# Nanobody variants against a LuxR-type helix-turn-helix protein

The target is an HTH LuxR-type domain-containing protein from Alphaproteobacteria, and the binder is a nanobody. All structures and binding outcomes here are computed, not measured.

Target sequence: MYRFDNEAVQLTARELDVLRFVAMGRSAKETAIELNIAPCTVERHVENVRLKTRTRNRAHMIAHVIREGLLQLQQ

Starting nanobody: QWQLVESGGGLVQAGGSLRLSCTASGFTFGENIMGWYRQTAGNEREWVAFIIPGDLTIYADSVKGRFTISRDNAKNTVYLQMNSLKPEDTAVYYCAASNLLLNKKSWGQGTPVTVSS

A model of the two together, with the target as the first chain:
């Protein structure tokens, strides 16, 4: 019987909502308008994802979430 | 309605190169995620490369360093430059477009690539 003891990245629903906008090229301000939240809240979600994925910047984070299937591009 | 047309496939010897093209109509090309997938007989389509708004590119490990995705927004065209081709690259290659915010996607008809040894 295998046990999965490895740390797994888990993104919240709100983090995924933000990532969909960011991956489509929207700024934090644009994302905030669309989601009806404050821009600082968008920035916090992005930073949380970056920390969870251990990525160094936004571009690295976006590439990582797509490569790892954390953000699905095709249904 | 979103339409994608691929071209540039064909027969090539191992070690050779091909350049695939995919021209889009019916939507704003630069605001969407564009990508290439490939499929061999009896298998699911697998992703190969993506280019997202802002020109970030992402490659499958199997093609990294050999394939390059790029785009020309003025021509509504995305390209896949395939270098150092191997027989295992033989597949039907599909262009795809996705908009995660509109929940829309489209596929091209596919262009066959055969790499002979």
């Amino acid at each position: 019987m295998y046990r999965f003891d490895n740390e797994a990245v888990q993104l919240t629903a709100r983090e995924l909502d933000v990532l969909r906008f960011v991956a489509m090229g929207r700024s934090a301000k644009e994302t905030a308008i669309e989601l009806n939240i404050a821009p600082c809240t968008v920035e916090r979600h992005v930073e949380n994802v970056r920390l969870k994925t251990r990525t160094r910047n936004r571009a690295h984070m976006i590439a990582h979430v797509i490569r790892e299937g954390l953000l699905q591009l095709q249904q | 309605q979103w339409q994608l047309v691929e071209s540039g496939g064909g027969l090539v010897q191992a070690g050779g190169s091909l350049r695939l093209s995919c021209t889009a109509s019916g939507f704003t090309f630069g605001e969407n995620i564009m990508g290439w997938y490939r499929q061999t007989a009896g298998n699911e389509r697998e992703w190969v490369a993506f280019i997202i708004p802002g020109d970030l590119t992402i490659y499958a490990d199997s093609v990294k360093g050999r394939f390059t995705i790029s785009r020309d927004n003025a021509k509504n065209t995305v390209y896949l430059q395939m270098n150092s081709l191997k027989p295992e690259d033989t597949a039907v290659y599909y262009c795809a477009a996705s908009n995660l915010l509109l929940n829309k996607k489209s596929w091209g008809q596919g262009t066959p690539v055969t790499v002979s040894s």

Numbering runs sequentially along each chain and follows no antibody scheme.

In the starting design, CDR2 residues F50, L56 and I58 cover a helical patch formed by target A59, I62, A63, I66 and R67. Target R67 also meets binder W47, hydrogen-bonds to the Y59 backbone and forms a salt bridge with D61. Binder I33, P53, N99, L100 and L101 gather around target M24. Along the target's C-terminal tail, binder S98 hydrogen-bonds to the L73 backbone, and binder N103 to Q75.

Each design is made from the incumbent, the best design so far, and compared with it.

## 1. Position 54

G to L at position 54, in CDR2, leaves predicted affinity about the same. Glycine has no steady target contact, while leucine rests against target G25. The added contact brings no clear benefit, and the starting design remains the incumbent.

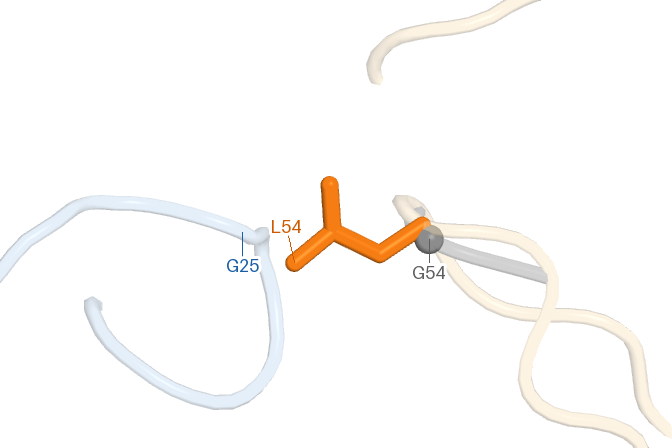
G to L at position 54 beside target G25, with the old residue gray, the new one orange and the target blue. In every panel, a dashed line is a polar contact in that particular model; the description keeps to bonds found in a majority of the models.

## 2. Position 52

I to L at position 52, in CDR2, is predicted to boost binding. Isoleucine only grazes target A23, I62 and I66, whereas leucine settles against A23 and I66. The side chains are equal in size, so moving the branch farther from the backbone probably improves the fit to this nonpolar surface. L52 is carried forward.

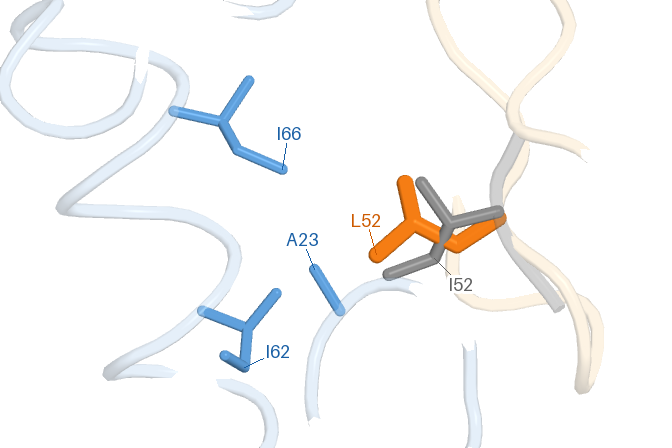
I to L at position 52, with target A23, I62 and I66.

## 3. Position 103

With N to T at position 103, in CDR3, predicted affinity falls sharply. In the incumbent, asparagine only brushes target Q75, and the threonine variant cannot be placed reliably on the target. So light a contact does not explain the loss, though a β-branched residue may disturb the loop's shape. N103 stays.

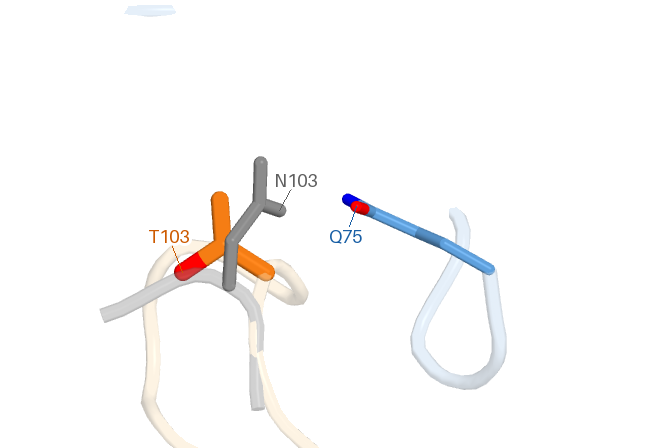
N to T at position 103 near target Q75, with the variant overlaid on the incumbent's pose.

## 4. Position 29

F to V at position 29, in CDR1, is predicted to be advantageous. Neither residue keeps contact with the target, but the backbone of binder A97 gains a hydrogen bond to target Q74. The effect seems indirect, perhaps through a change in how the loops settle. This design becomes the incumbent.

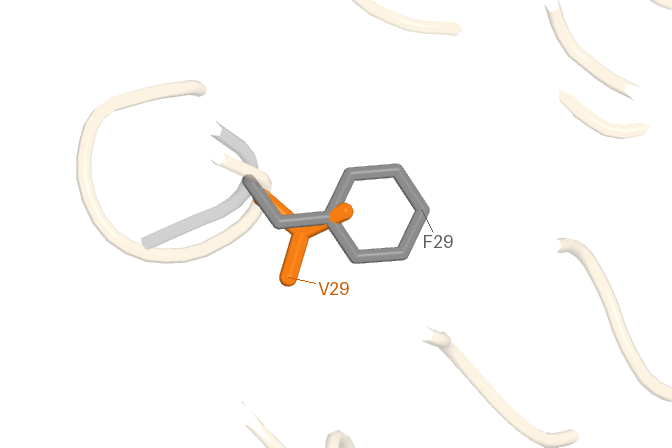
F to V at position 29, with no target residue close enough to draw.

## 5. Positions 98 and 100

Together, S to I at position 98 and L to G at position 100, both in CDR3, are predicted to diminish binding greatly. In the incumbent, S98 hydrogen-bonds to the target L73 backbone, and L100 lies against target R20, M24, L71 and L73. The variant has no dependable pose. Losing either the hydroxyl or the hydrophobic side chain could be responsible, and neither mutation is kept.

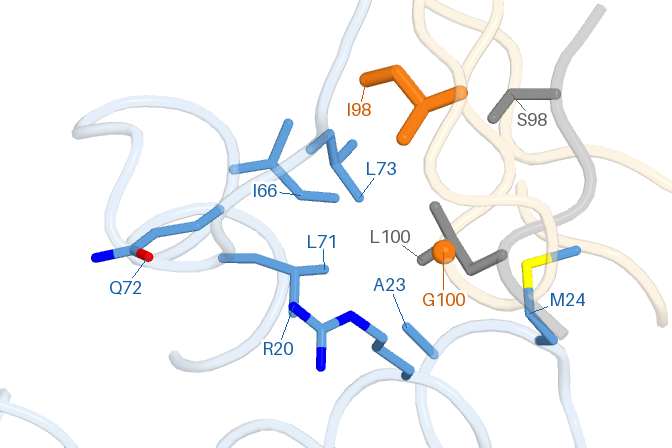
S to I at position 98 and L to G at position 100, with target R20, A23, M24, I66, L71, Q72 and L73.

## 6. Position 31

E to L at position 31, in CDR1, is predicted to be tolerated, with no clear gain. Both side chains merely skim target M24, which suggests that charge matters little at this edge of the interface. The incumbent keeps E31.

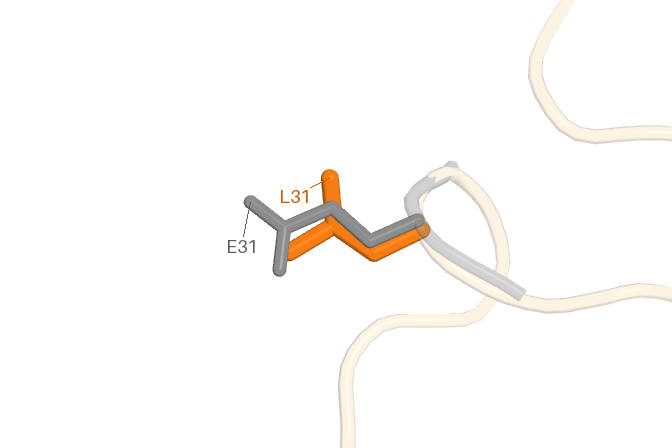
E to L at position 31, with no target residue in drawing range.

## 7. Positions 50 and 56

Predicted affinity decreases steeply with F to H at position 50 and L to Y at position 56, both in CDR2. Histidine keeps phenylalanine's contact with target L73 but loses I66. Tyrosine covers target A59 and I62 as leucine does, while binder I58 loses its packing against target R67. A smaller, more polar ring may suit position 50 poorly, or tyrosine may crowd its neighbors, and this design cannot separate the two. Both are dropped.

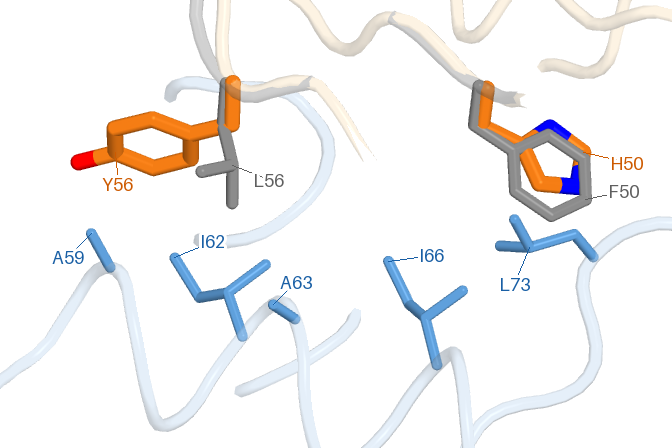
F to H at position 50 and L to Y at position 56, with target A59, I62, A63, I66 and L73.

## 8. Positions 31 and 101

E to V at position 31 in CDR1, paired with L to I at position 101 in CDR3, leaves predicted affinity essentially unchanged. Valine, like glutamate, hardly reaches target M24. Isoleucine retains target F21, M24 and R26 but gives up R20, and the bond from binder A97 to target Q74 disappears. Preserving most of the hydrophobic packing appears sufficient. The incumbent stands.

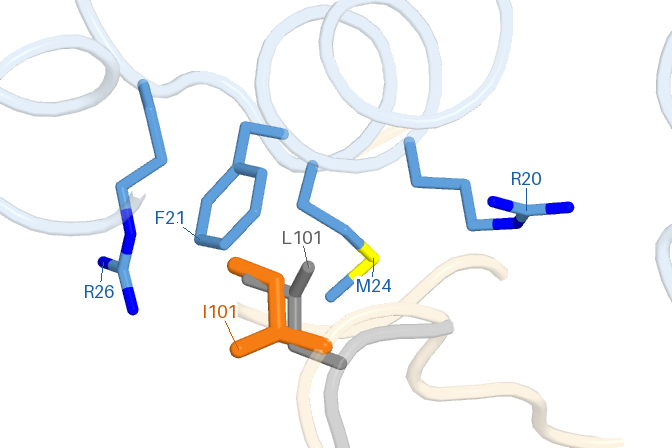
L to I at position 101, with target R20, F21, M24 and R26.

## 9. Positions 56 and 98

The combination of L to G at position 56 in CDR2 and S to G at position 98 in CDR3 is predicted to be severely damaging. Position 56 loses target A59 and I62, and position 98 trades its hydrogen bond to the target L73 backbone for faint contact with M24 and L70.

The pose shifts: binder I33 and F50 leave target L73, and binder Y37 leaves target Q74. Binder I33, L100 and K105 pick up target I66, G69 and L73, respectively, which apparently does not compensate. Either glycine could remove an anchor or loosen its loop, and neither is retained.

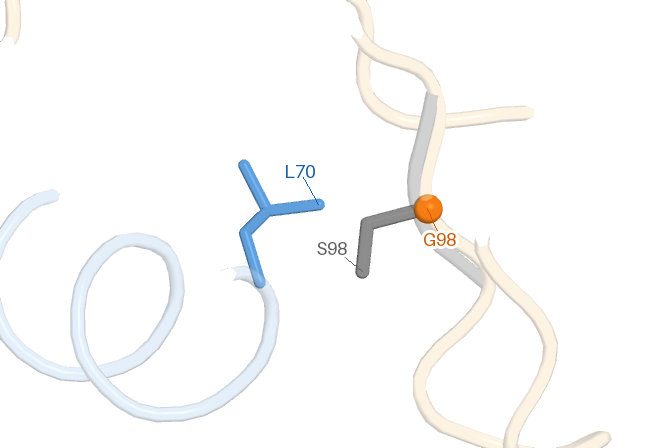
S to G at position 98 near target L70, with the old binder overlaid on the new pose.

## 10. Position 99

N to V at position 99, in CDR3, is predicted to diminish binding markedly. Asparagine sits against target M24, while the valine design yields no trustworthy placement. Valine might seem a natural partner for methionine, but asparagine's polar amide or backbone preferences may be needed to shape the loop. N99 stays.

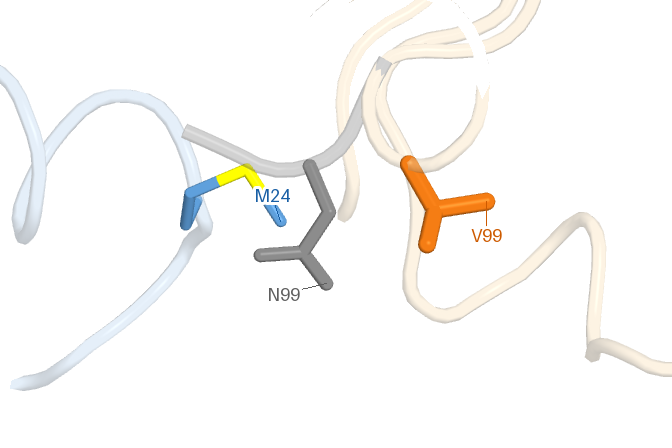
N to V at position 99 near target M24, with the variant overlaid on the incumbent's pose.

## 11. Position 58

After I to E at position 58, in CDR2, predicted affinity falls a long way. Isoleucine spans target A63, I66 and R67, but glutamate keeps only A63 and forms no salt bridge with the arginine. Binder I33 and F50 lose target L73, and binder Y37 loses target Q74, while binder F50, L52 and K105 gain target A63, I62 and L73, respectively. Placing a charge on this largely nonpolar helix face is probably costly. I58 is retained.

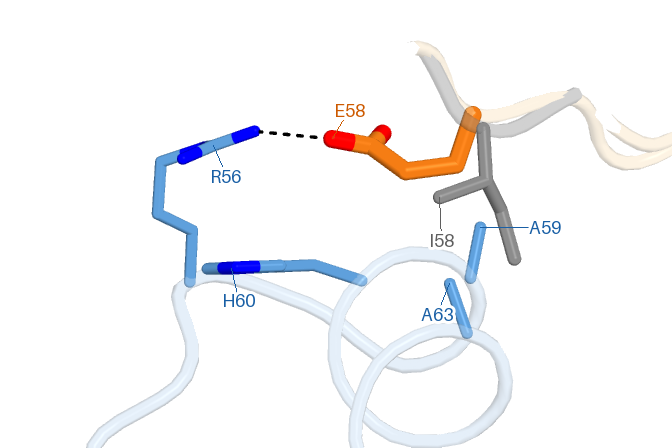
I to E at position 58, with target R56, A59, H60 and A63 and the old binder overlaid on the new pose.

## 12. Position 100

L to I at position 100, in CDR3, is predicted to be damaging. Isoleucine preserves leucine's contacts with target R20, M24 and L73 but misses L71. Leucine's shape seems better suited to bridging the target's helix and tail, and the incumbent keeps it.

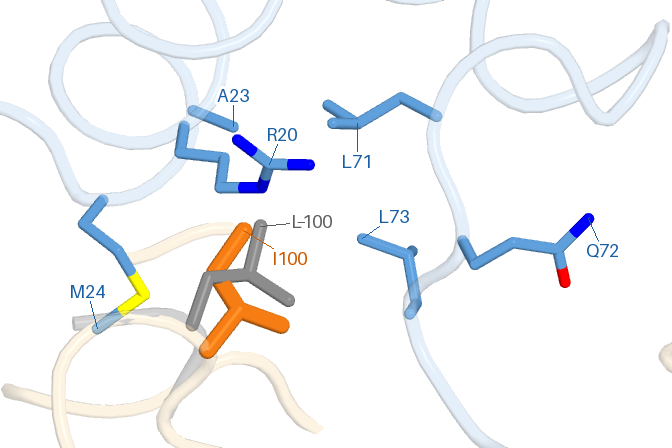
L to I at position 100, with target R20, A23, M24, L71, Q72 and L73.

## 13. Position 99

With N to F at position 99, in CDR3, predicted affinity decreases greatly. Phenylalanine does not maintain asparagine's contact with target M24. Binder Y37 and A97 lose target Q74, and binder L52 loses target A23, although binder K105 gains a hydrogen bond to the target L73 backbone. As with valine, a hydrophobic replacement may upset a loop shape that asparagine supports. The mutation is dropped.

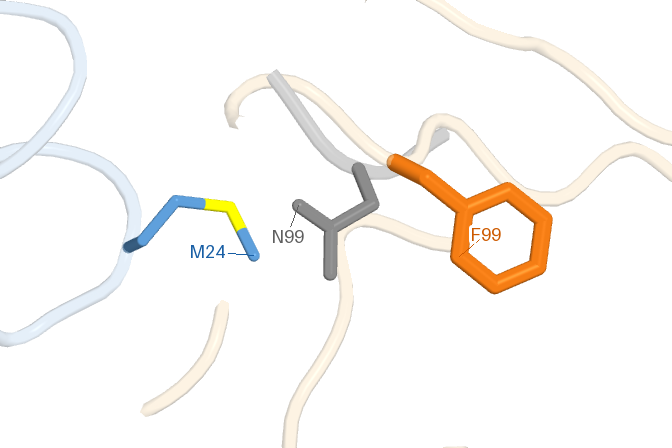
N to F at position 99, with target M24.

## 14. Position 106

S to A at position 106, in CDR3, is predicted to be neutral. Serine makes only glancing contact with target Q74, and alanine has no steady partner, so the hydroxyl seems to contribute little. The incumbent is unchanged.

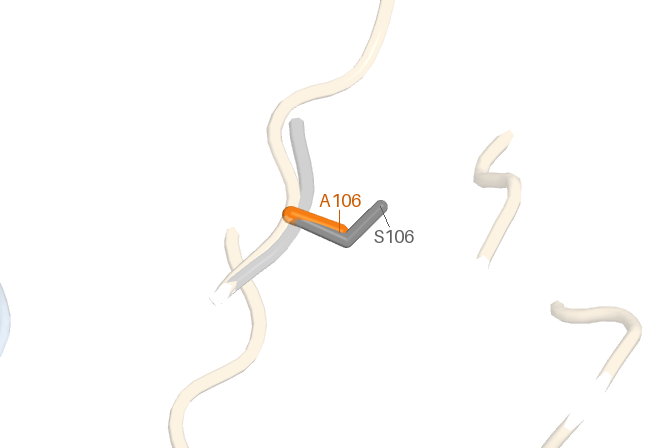
S to A at position 106, with no target residue near enough to show.

## 15. Positions 54 and 105

With G to L at position 54 in CDR2 and K to Q at position 105 in CDR3, predicted affinity rises. Leucine adds contact with target G25. Glutamine keeps lysine's hydrogen bond to the target Q75 backbone and also lies against Q74 and Q75, while binder Y37 and A97 lose their contacts with target Q74.

A neutral amide may fit this glutamine-rich tail well. L54 alone changes little in design 1, but that background differs and Q105 is never tested alone, so the gain belongs to the pair. Both are carried forward.

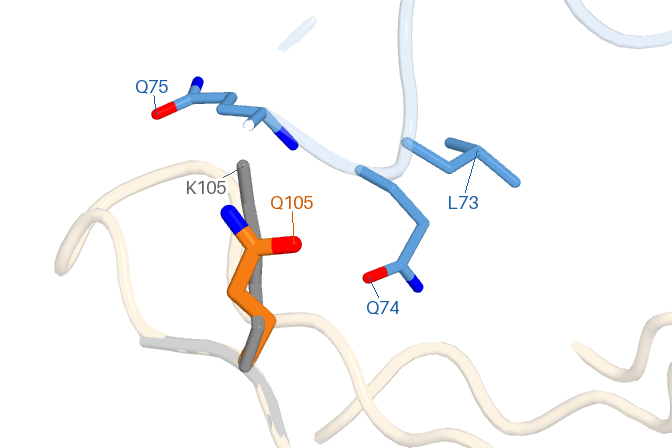
K to Q at position 105, with target L73, Q74 and Q75.

## 16. Position 53

P to L at position 53, in CDR2, is predicted to diminish binding. Both residues contact target M24, but binder L52 loses target A23 and binder L54 loses target G25, even as binder S98 gains packing against target L73. Proline's rigid ring probably holds its neighbors in place. P53 stays.

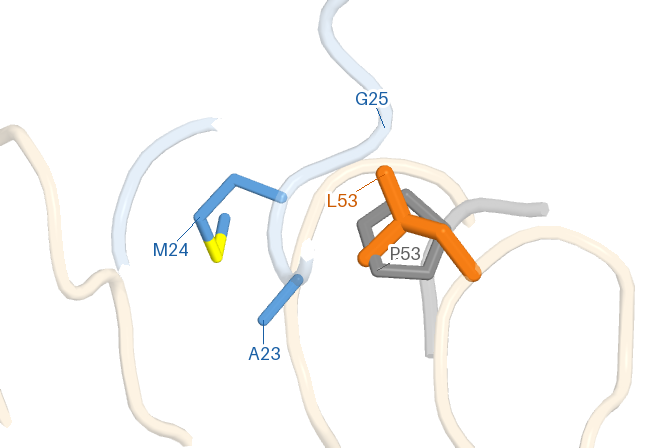
P to L at position 53, with target A23, M24 and G25.

## The resulting design

Design 15 is the best overall. It carries F to V at position 29, I to L at position 52, G to L at position 54 and K to Q at position 105. It is predicted to bind far better than the start, and its interface is modelled with confidence.

Final nanobody: QWQLVESGGGLVQAGGSLRLSCTASGFTVGENIMGWYRQTAGNEREWVAFILPLDLTIYADSVKGRFTISRDNAKNTVYLQMNSLKPEDTAVYYCAASNLLLNKQSWGQGTPVTVSS

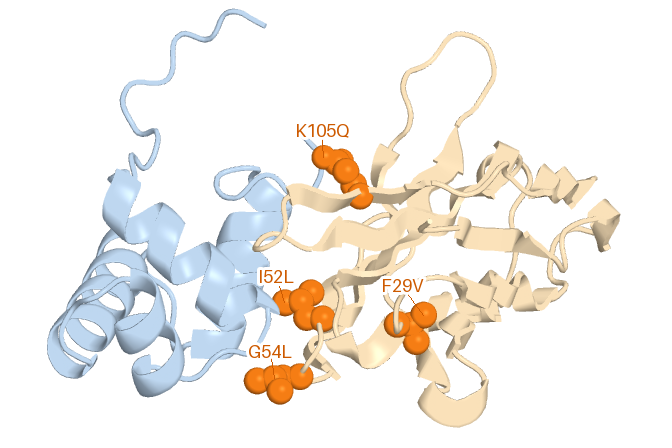
The final complex, with the target pale blue, the binder pale orange and the side chains that differ from the start as orange spheres.

## What this target wants from a binder

The predictions favor closely fitted hydrophobic side chains over the target's helices. Binder F50, L52, L56 and I58 cover the face from target A59 to R67, while binder I33, P53, L100 and L101 surround target M24. Shape matters as well as hydrophobicity: leucine is preferred to isoleucine at positions 52 and 100, although position 101 appears to accept either.

Around that core, the favored design uses polar groups. Binder S98 and Q105 hydrogen-bond to the backbone of the target's tail, and binder D61 and the Y59 backbone hold target R67. The predictions also favor binder V29, P53, N99 and N103, possibly for their effects on loop shape, while positions 31 and 106 tolerate the substitutions tried.

The predictions argue against a negative charge at position 58, hydrophobic replacements at 99, threonine at 103 and leucine at 53. They also disfavor the paired changes that put glycine in place of contact residues, and histidine at 50 combined with tyrosine at 56.